Nanobody mutations against a bacterial class I SAM-dependent methyltransferase

The surface that the binder covers on this bacterial class I SAM-dependent methyltransferase is made of strands, helices and nearby loops. It is chemically mixed, with charged and polar side chains lying among alanines, leucines and prolines. The binder is a 115-residue nanobody (VHH), whose variable loops are called CDR1, CDR2 and CDR3.

Target sequence: MNYYQNFNSTILDLVEESAVNFCEFGCGAGSLAQAVKKKIPHARYTGVDIAAEPLAQARHVLDNSILLNLDACPRWDENPQLLASRPSEGFDCIVFGDVLEHLYEPEKSVDQAAHWLRPGGCLIASVPNVQHW

Starting nanobody: QVQLVESGGALVQPGGSLRLSCAASGFTVSLFNMRWYRQAPGKEREWVAGMANFDGSTSYEDSVKGRFTISRDDARNTVYLQMNSLKPEDTAVYYCNVALNEDYWGQGTQVTVSS

In silico complex, binder last:
């Protein structure tokens, strides 16, 4: 089982079946979104990535797709696509998929994610396991 | 306040054409994925067509491909569904949809294809 399959499986184990609203930063081509929707067909999934080509591949699985460089967005409430995608009570789950290590100030994104989660919501972040290379 | 208002539904003969409009307010249509759905009597609502926000690419359900075209007019904040070569099985209520903080739907517009 490769790293991304383990990461997706771990997230799926943490997510309650009642969860509806998801946001993933660094969503790529949407492999996690696809796995989440197989388990939770009613899920609404917002995907954010800096790369347009993976987002284009993910458009059929994402309810909202946002082309965004997080380093250029110091305040999420000033981005109209993020703000319009935010549920009134906040997201049930926010995921940072191997994106925090590439940010200049990752703690600011984590702080905003904490404020954008609904009470009892889940914040998940991954870093690559670079064993042997 | 988010609102979607569909219009343009009518009674039309097989082989005819219609253009549906979805006037949107409370958000900018070019920033979000816009979709058309339809629901025939006694059936579940089914996806018909979609337009992706970031590149404007379009996709269609197989039975309408080549006959239906989704488009948008950003200046009027309006999405369209051009329906050509209409068949009796296209008879349904047609709905416009956007997923923002929640799913928003219009009230629908009736399309009836009958001789």
């Amino acid at each position: 089982m490769n790293y991304y399959q383990n990461f997706n499986s771990t997230i799926l184990d943490l997510v309650e079946e009642s969860a509806v609203n998801f946001c993933e930063f660094g969503c790529g081509a949407g492999s996690l979104a696809q796995a989440v929707k197989k388990k939770i067909p009613h899920a609404r999934y917002t995907g954010v990535d800096i790369a347009a080509e993976p987002l284009a591949q993910a458009r059929h699985v994402l309810d909202n797709s946002i082309l965004l460089n997080l380093d250029a967005c110091p305040r999420w409430d000033e981005n109209p696509q993020l703000l319009a995608s935010r549920p009134s009570e906040g997201f049930d789950c926010i995921v940072f998929g191997d994106v925090l290590e590439h940010l200049y100030e990752p703690e600011k994104s984590v702080d905003q994610a904490a404020h954008w989660l609904r009470p009892g919501g889940c914040l998940i972040a991954s870093v690559p396991n670079v064993q042997h290379w | 306040q988010v609102q979607l208002v569909e219009s343009g539904g009518a009674l039309v003969q097989p082989g005819g054409s219609l253009r549906l409009s979805c006037a949107a307010s409370g958000f900018t249509v070019s920033l979000f994925n816009m979709r058309w759905y339809r629901q025939a009597p006694g059936k579940e609502r089914e996806w018909v067509a979609g337009m992706a926000n970031f590149d404007g690419s379009t996709s269609y359900e197989d039975s309408v491909k080549g006959r239906f075209t989704i488009s948008r007019d950003d200046a009027r904040n309006t999405v369209y569904l051009q329906m050509n070569s209409l068949k009796p099985e296209d008879t349904a209520v047609y709905y416009c949809n956007v997923a923002l903080n929640e799913d928003y739907w219009g009230q629908g517009t009736q399309v009836t294809v009958s001789s």

Residues are numbered sequentially along each chain, not by an antibody scheme. All structures and binding outcomes described here are predicted by computation, and none has been measured in a laboratory. Each mutant is made from the best design so far, called the current lead, and is compared with it. The first lead is the starting nanobody, which cannot be placed on the target with any confidence.

1. Ser59→Asp, in CDR2, makes the modelled interaction stronger. The nanobody now takes up a defined position, in which its Asp59 lies against target His60 and forms a hydrogen bond with it. A carboxylate reaches farther than a serine hydroxyl and is a good partner for histidine, and the neighbouring target Arg59 probably makes a negative charge welcome here. There are no reliable earlier contacts to compare with these. The mutant becomes the current lead.

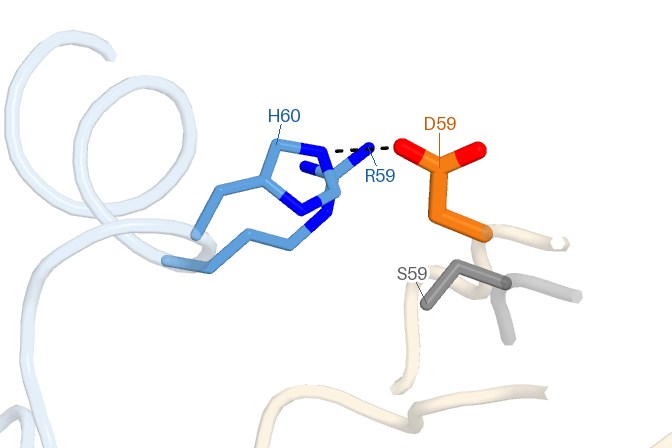
Binder Ser59→Asp beside target Arg59 and His60, with the old side chain in gray, the new one in orange and target residues in blue. Dashes in these pictures mark polar contacts in a single prediction; the description keeps to bonds found in a majority of the models.

2. With Leu31→Ile + Ala52→Trp + Leu100→Phe, one mutation in each CDR, the design ranks higher. Binder Ala52 only grazes target Arg59, whereas the broad tryptophan ring rests against both Arg59 and His60, whose flat side-chain groups suit an aromatic partner. The other new residues keep their predecessors' contacts. Ile31 sits against target Pro80 and Gln81, with a backbone hydrogen bond to the latter, while Phe100 touches target Ala84 and bonds through its backbone to target Arg44 and Asn64. Elsewhere, binder Phe32 meets target Pro80, and the backbone of binder Asn101 bonds to target Arg44. Binder Arg35 loses its bond to the backbone of target Leu62, and binder Ala99 leaves target Asp63. Trp52 shows the clearest local gain, but the credit cannot be assigned to any one mutation. All three are carried forward.

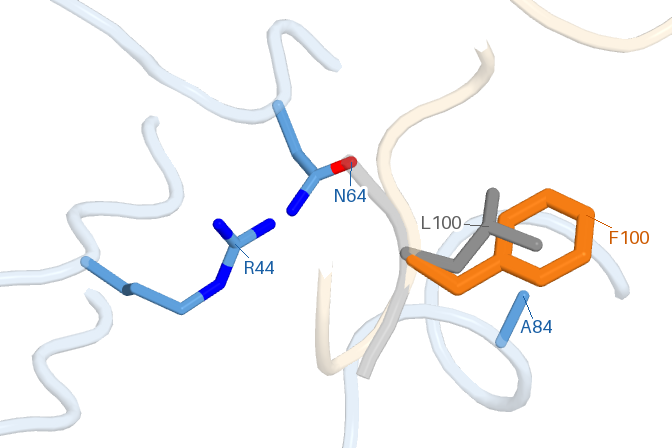
Binder Leu100→Phe with target Arg44, Asn64 and Ala84.

3. Phe54→Asn, in CDR2, ranks lower. In the current lead, the phenyl ring covers a patch formed by target Leu55, Ala56, Ser65 and Leu67, but asparagine finds no lasting contact there. Binder Trp52 also loses touch with target His60, and a salt bridge that the lead makes between binder Asp59 and target Arg59 disappears. A new backbone hydrogen bond from binder Glu102 to target Arg44 does not make up the difference. The likely explanation is that this mostly hydrophobic patch is poorly served by a small polar amide. Phe54 stays.

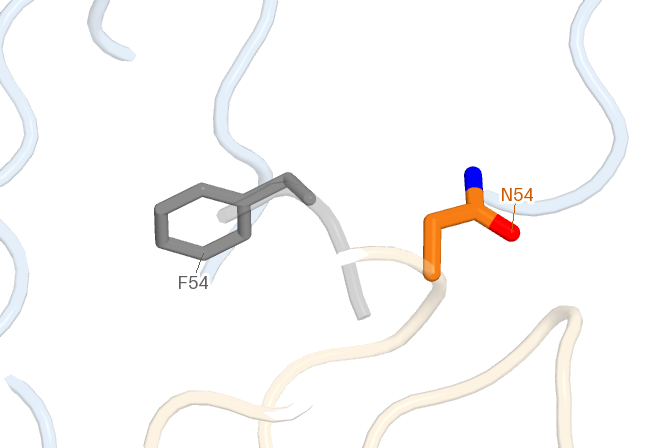
Binder Phe54→Asn, with the old binder laid onto the new pose and no target residue near enough to be drawn.

4. After Glu102→Gly in CDR3, the modelled interaction gets much weaker. Both glutamate and glycine only brush target Arg44, so the contacts at this position do not explain the drop. The changes lie elsewhere: binder Phe100 loses its backbone hydrogen bonds to target Arg44 and Asn64, and binder Phe32 leaves target Pro80, although binder Asn101 gains contact with target Ser85. Glycine allows a backbone much more freedom, so it may loosen the loop shape that those bonds need. The current lead keeps Glu102.

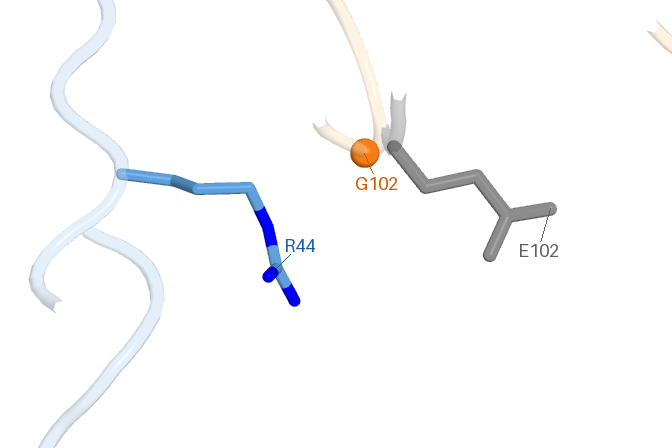
Binder Glu102→Gly next to target Arg44.

5. The CDR2 mutant Asp59→Phe ranks far lower. Aspartate makes a salt bridge with target Arg59 and a hydrogen bond with target His60, and a phenyl ring can supply neither. The nanobody no longer has a dependable position on the target. Since the starting design with serine also lacks one, the acidic group appears to matter more here than bulk. Asp59 is retained.

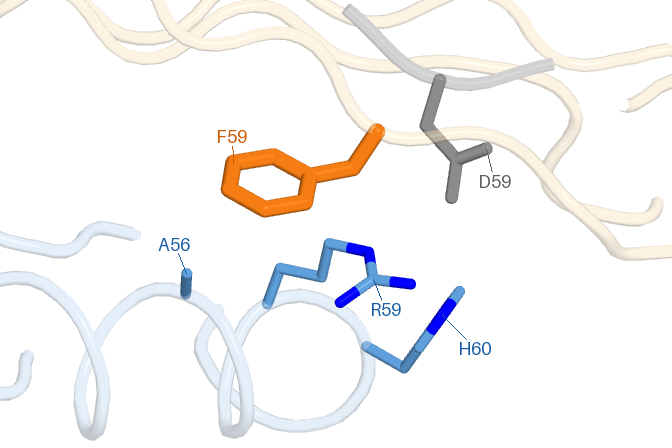
Binder Asp59→Phe with target Ala56, Arg59 and His60.

6. Ile31→Phe + Phe32→Ile + Phe54→Trp, across CDR1 and CDR2, greatly weakens the modelled interaction. In the current lead, binder Ile31 and Phe32 lie together on target Pro80 and Gln81, with Phe32 also reaching target Ala84, while binder Phe54 covers the patch around target Leu55 and Leu67. The mutant's placement is too uncertain for new contacts to be read. All three positions remain hydrophobic, which suggests that size and shape matter too, though the mutation responsible is not isolated. None is kept.

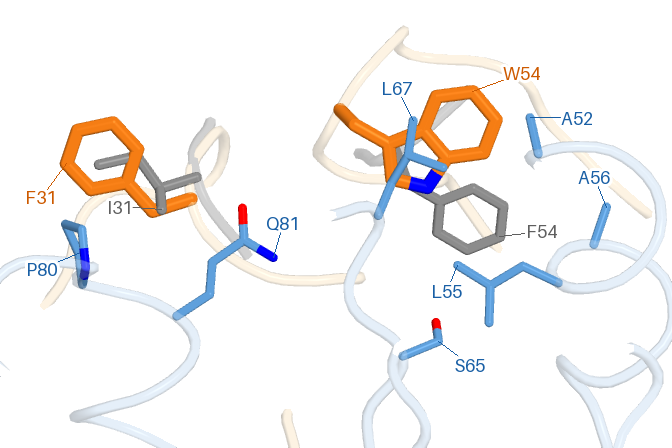
Binder Phe54→Trp and Ile31→Phe among target Ala52, Leu55, Ala56, Ser65, Leu67, Pro80 and Gln81.

7. Trp52→Ala + Asp59→Ser + Phe100→Val ranks far below the current lead. Returning both CDR2 positions to their starting residues removes the ring and the carboxylate that engage target Arg59 and His60. In CDR3, a short, branched valine replaces the phenylalanine lying on target Ala84. No reliable binding arrangement emerges. Given the single mutations at binder position 59, losing the aspartate could be enough, but the other changes may contribute. The lead is unchanged.

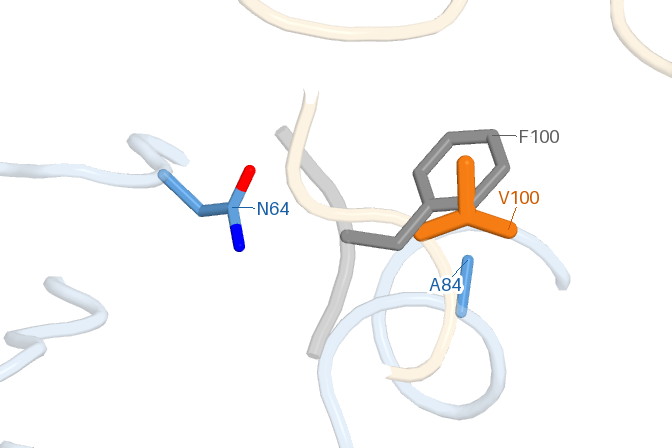
Binder Phe100→Val near target Asn64 and Ala84.

8. The modelled interaction gets weaker with Phe32→Leu + Asn53→Tyr + Asp59→Glu, in CDR1 and CDR2. Leu32 still touches target Gln81 and Ala84 but no longer reaches Pro80. Tyr53 does more than the asparagine, which hardly meets target Gln81: it lies against target Ile66 and Gln81 and bonds to the backbone of target Leu67. Glu59 keeps the hydrogen bond to target His60 but loses the salt bridge to target Arg59, perhaps because its extra length misplaces the charge. Binder Trp52 trades target His60 for Leu55 and Ala56, binder Phe54 loses target Leu55, and binder Ile31 stops leaning on target Gln81. The gains apparently do not offset these scattered losses, and the mutant is set aside.

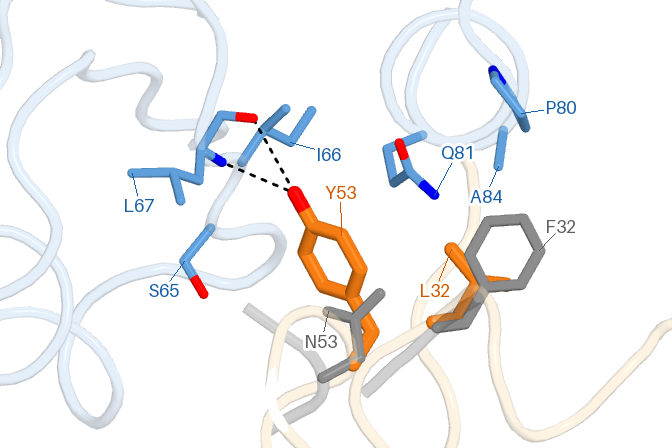
Binder Phe32→Leu and Asn53→Tyr with target Ser65, Ile66, Leu67, Pro80, Gln81 and Ala84.

9. Asp55→Ile, in CDR2, ranks higher. The aspartate makes only glancing contact with target Ala56 and Arg59, and the isoleucine has no persistent contact at all, so direct interactions do not account for the gain. Elsewhere, binder Asp59 now also nestles against target Arg59, while binder Ile31 loses its packing against target Gln81. Removing a charge with no firm partner from beside a hydrophobic patch may help, or the loop may simply settle differently. Ile55 becomes part of the current lead.

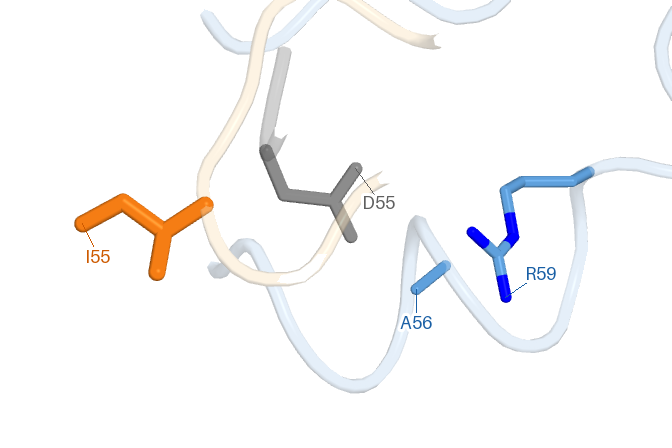
Binder Asp55→Ile with target Ala56 and Arg59.

10. With Ile31→Leu + Asp59→Ser + Phe100→Leu, which restores a starting residue in each CDR, the modelled interaction is much weaker. In the current lead, Ile31 touches target Pro80, Asp59 engages target Arg59 and His60, and Phe100 lies on target Ala84. The mutant cannot be positioned reliably. Both leucines are compatible with a defined complex in the first mutant, so suspicion falls mainly on Ser59, and Trp52 and Ile55 seem unable to compensate. These reversions are dropped.

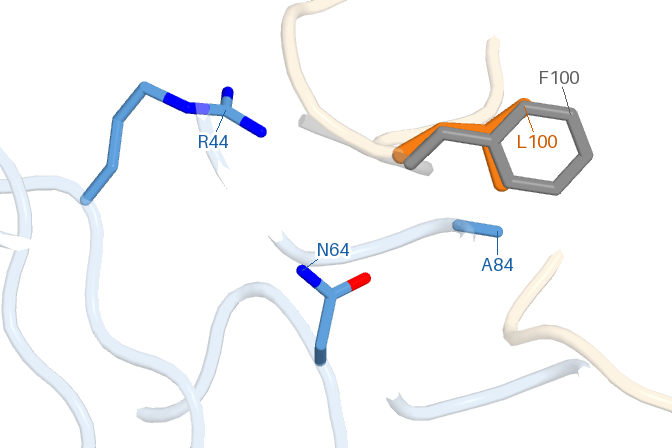
Binder Phe100→Leu alongside target Arg44, Asn64 and Ala84.

11. Trp52→Ala + Phe100→Leu + Glu102→Gly, in CDR2 and CDR3, ranks much lower. It removes the ring that covers target Arg59 and His60, changes the side chain on target Ala84, and brings in the glycine that is costly by itself in mutant 4. The predicted complex is too uncertain to show what replaces the old contacts. Binder Asp59 is still present, so it is evidently not sufficient to fix the nanobody's position. The current lead stands.

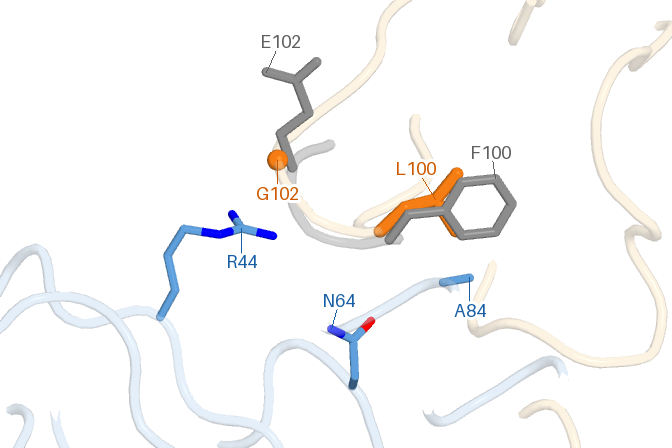
Binder Phe100→Leu and Glu102→Gly with target Arg44, Asn64 and Ala84.

12. Asn53→Ser + Ser57→Thr + Phe100→Ala leaves the modelled interaction far weaker. In CDR2 of the current lead, Asn53 forms a hydrogen bond with target Gln81, which the shorter serine scarcely reaches. Ser57 only skims target Arg59, and Thr57 makes no regular contact. In CDR3, Ala100 keeps the backbone bonds to target Arg44 and Asn64 and still touches target Ala84, while binder Phe32 in CDR1 loses target Pro80. These modest changes only partly explain so large a drop. Alanine buries much less surface than phenylalanine, which may add to the cost of the lost hydrogen bond. None of the mutations is adopted.

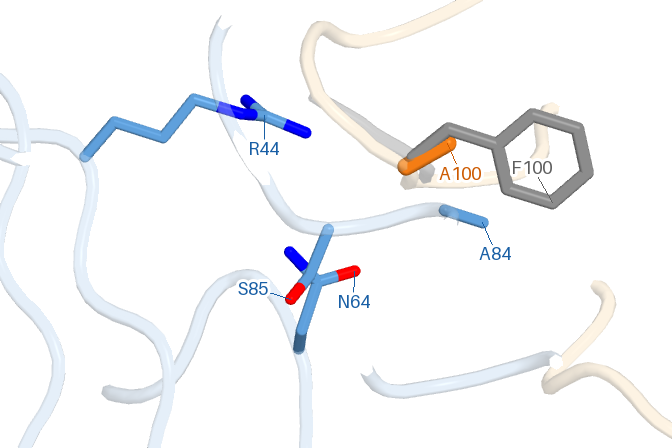
Binder Phe100→Ala with target Arg44, Asn64, Ala84 and Ser85.

13. The mutant Arg35→Lys + Asn101→Ala + Asp103→Lys, in CDR1 and CDR3, ranks far lower. In the current lead, binder Arg35 donates a hydrogen bond to the backbone of target Asp63, and the backbone of binder Asn101 bonds to target Arg44 and to the backbone of target Ala84. Binder Asp103 forms a salt bridge with target Arg44, although it also sits near the like charge of target Asp63. The mutant has no trustworthy placement. Lys103 might ease that repulsion, but it would put a positive charge beside the arginine. This is a plausible cause, though it cannot be separated from the other two mutations. The lead keeps all three original residues.

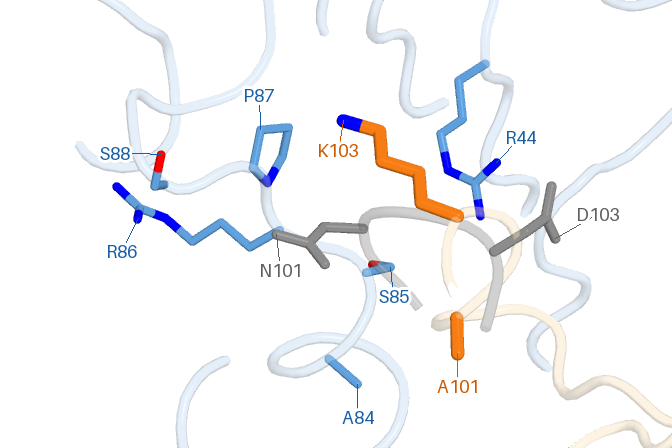
Binder Asn101→Ala and Asp103→Lys, laid onto the earlier design's pose, with target Arg44, Ala84, Ser85, Arg86, Pro87 and Ser88.

14. Trp52→Gln + Asn53→Leu + Phe100→Glu weakens the modelled interaction sharply. In CDR2, glutamine offers target Arg59 and His60 much less flat surface than tryptophan, and a leucine side chain cannot make the hydrogen bond to target Gln81. In CDR3, glutamate puts a charge where a nonpolar ring meets target Ala84. Any of these could be a mismatch, but the mutant's position on the target is left unresolved, so they remain inferences. It does not replace the current lead.

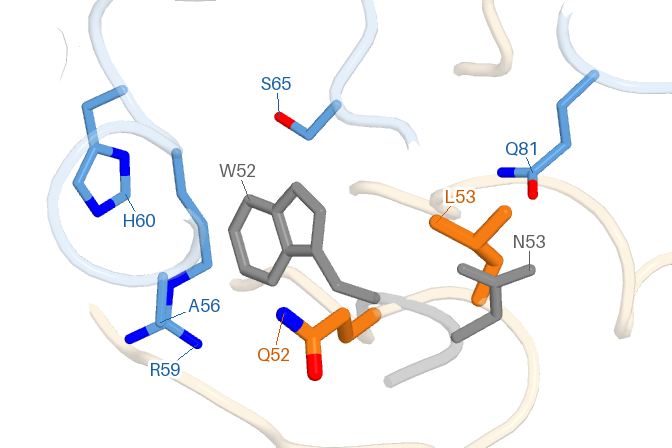
Binder Trp52→Gln and Asn53→Leu, laid onto the earlier design's pose, with target Ala56, Arg59, His60, Ser65 and Gln81.

15. Ile31→Thr, in CDR1, ranks about level with the current lead. Threonine rests on target Pro80 as isoleucine does, and its backbone forms a hydrogen bond to target Gln81. It retains a methyl group that can meet the proline ring, which may be why a more polar residue is tolerated. The added bond brings no clear advantage, and Ile31 stays.

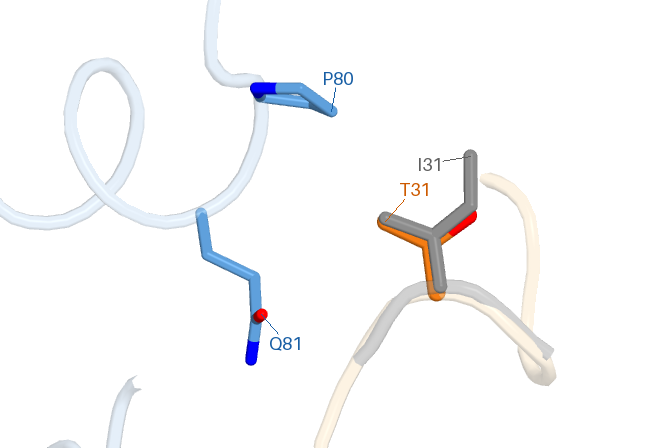
Binder Ile31→Thr beside target Pro80 and Gln81.

16. With Ile31→Ser, the modelled interaction gets weaker. The contact with target Pro80 is gone, and serine only just reaches target Gln81. Serine differs from threonine by one methyl group, so the comparison suggests that this position needs enough nonpolar bulk to touch the proline. The current lead again keeps Ile31.

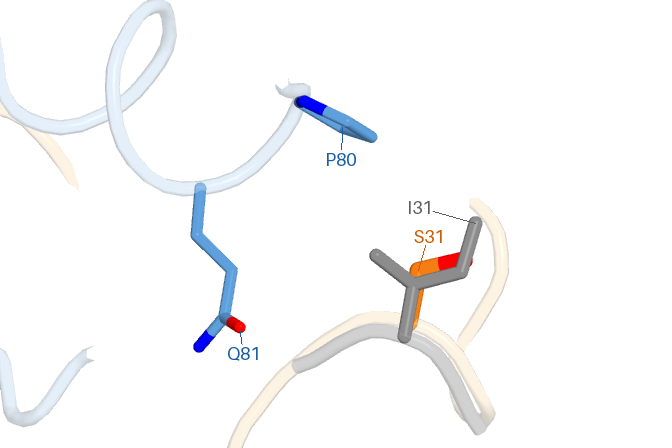
Binder Ile31→Ser beside target Pro80 and Gln81.

17. Ile31→Val + Thr58→Gln + Phe100→Met, spanning all three CDRs, ranks higher. Val31 preserves the contact with target Pro80, in keeping with the threonine result. Thr58 has only a marginal contact with target Arg59, and Gln58 has no consistent one. Met100 keeps the backbone bonds to target Arg44 and Asn64 and the packing against target Ala84. Binder Ile55 now touches target Ala56, while binder Phe32 leaves target Pro80 and binder Asp59 gives up its packing against target Arg59 but keeps the salt bridge. Flexible methionine may fit the surface more easily, but the contacts offer no clear explanation and no mutation is tested alone. All three are carried forward.

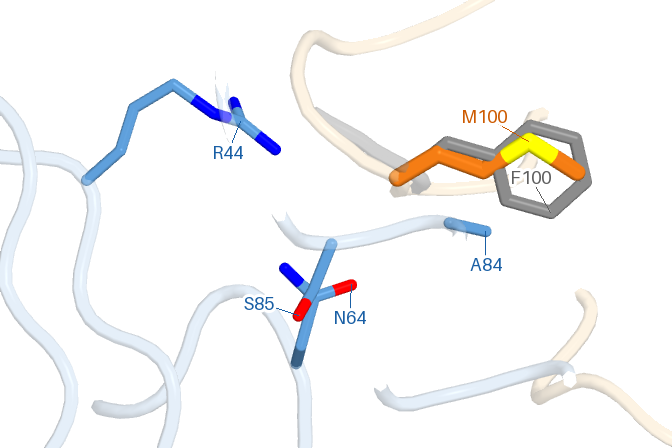
Binder Phe100→Met with target Arg44, Asn64, Ala84 and Ser85.

Mutant 17 is the best design overall. It ranks far higher than the starting nanobody, and its interface is predicted with confidence. It differs from the start by Leu31→Val + Ala52→Trp + Asp55→Ile + Thr58→Gln + Ser59→Asp + Leu100→Met.

Final nanobody: QVQLVESGGALVQPGGSLRLSCAASGFTVSVFNMRWYRQAPGKEREWVAGMWNFIGSQDYEDSVKGRFTISRDDARNTVYLQMNSLKPEDTAVYYCNVAMNEDYWGQGTQVTVSS

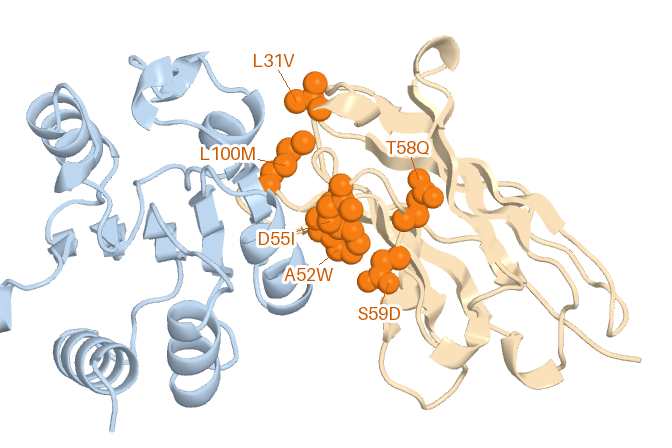
The whole final complex, with the target in pale blue, the binder in pale orange and the side chains that differ from the start as orange spheres.

Against this target, the predictions most clearly favor an aspartate at binder position 59, paired with target Arg59 and His60. Binder Trp52 covers the same pair, and framework Trp47 also lies against the histidine. They favor phenylalanine at binder position 54, on the largely hydrophobic patch of target Ala52, Leu55, Ala56, Ser65 and Leu67, with isoleucine preferred to aspartate at binder position 55. Binder position 31 does well with valine, isoleucine or threonine against target Pro80, while binder Phe32 and Asn53 engage target Gln81.

In CDR3, the favored designs carry a sizeable nonpolar residue, methionine or phenylalanine, at position 100 against target Ala84. They also keep the loop's backbone bonds to target Arg44, Asn64 and Ala84, and the salt bridge from binder Asp103 to target Arg44. Binder Asn33 and Arg35 add hydrogen bonds to the backbone of target Ser65 and Asp63, respectively, although their individual worth is untested.

Single mutations in the binder argue against serine or phenylalanine at 59, asparagine at 54, serine at 31 and glycine at 102, even though that last position hardly meets the target. Small or polar replacements for binder Trp52, alanine or glutamate at 100, and a positive charge at 103 are also disfavored in the predictions, but that evidence comes only from combined mutations.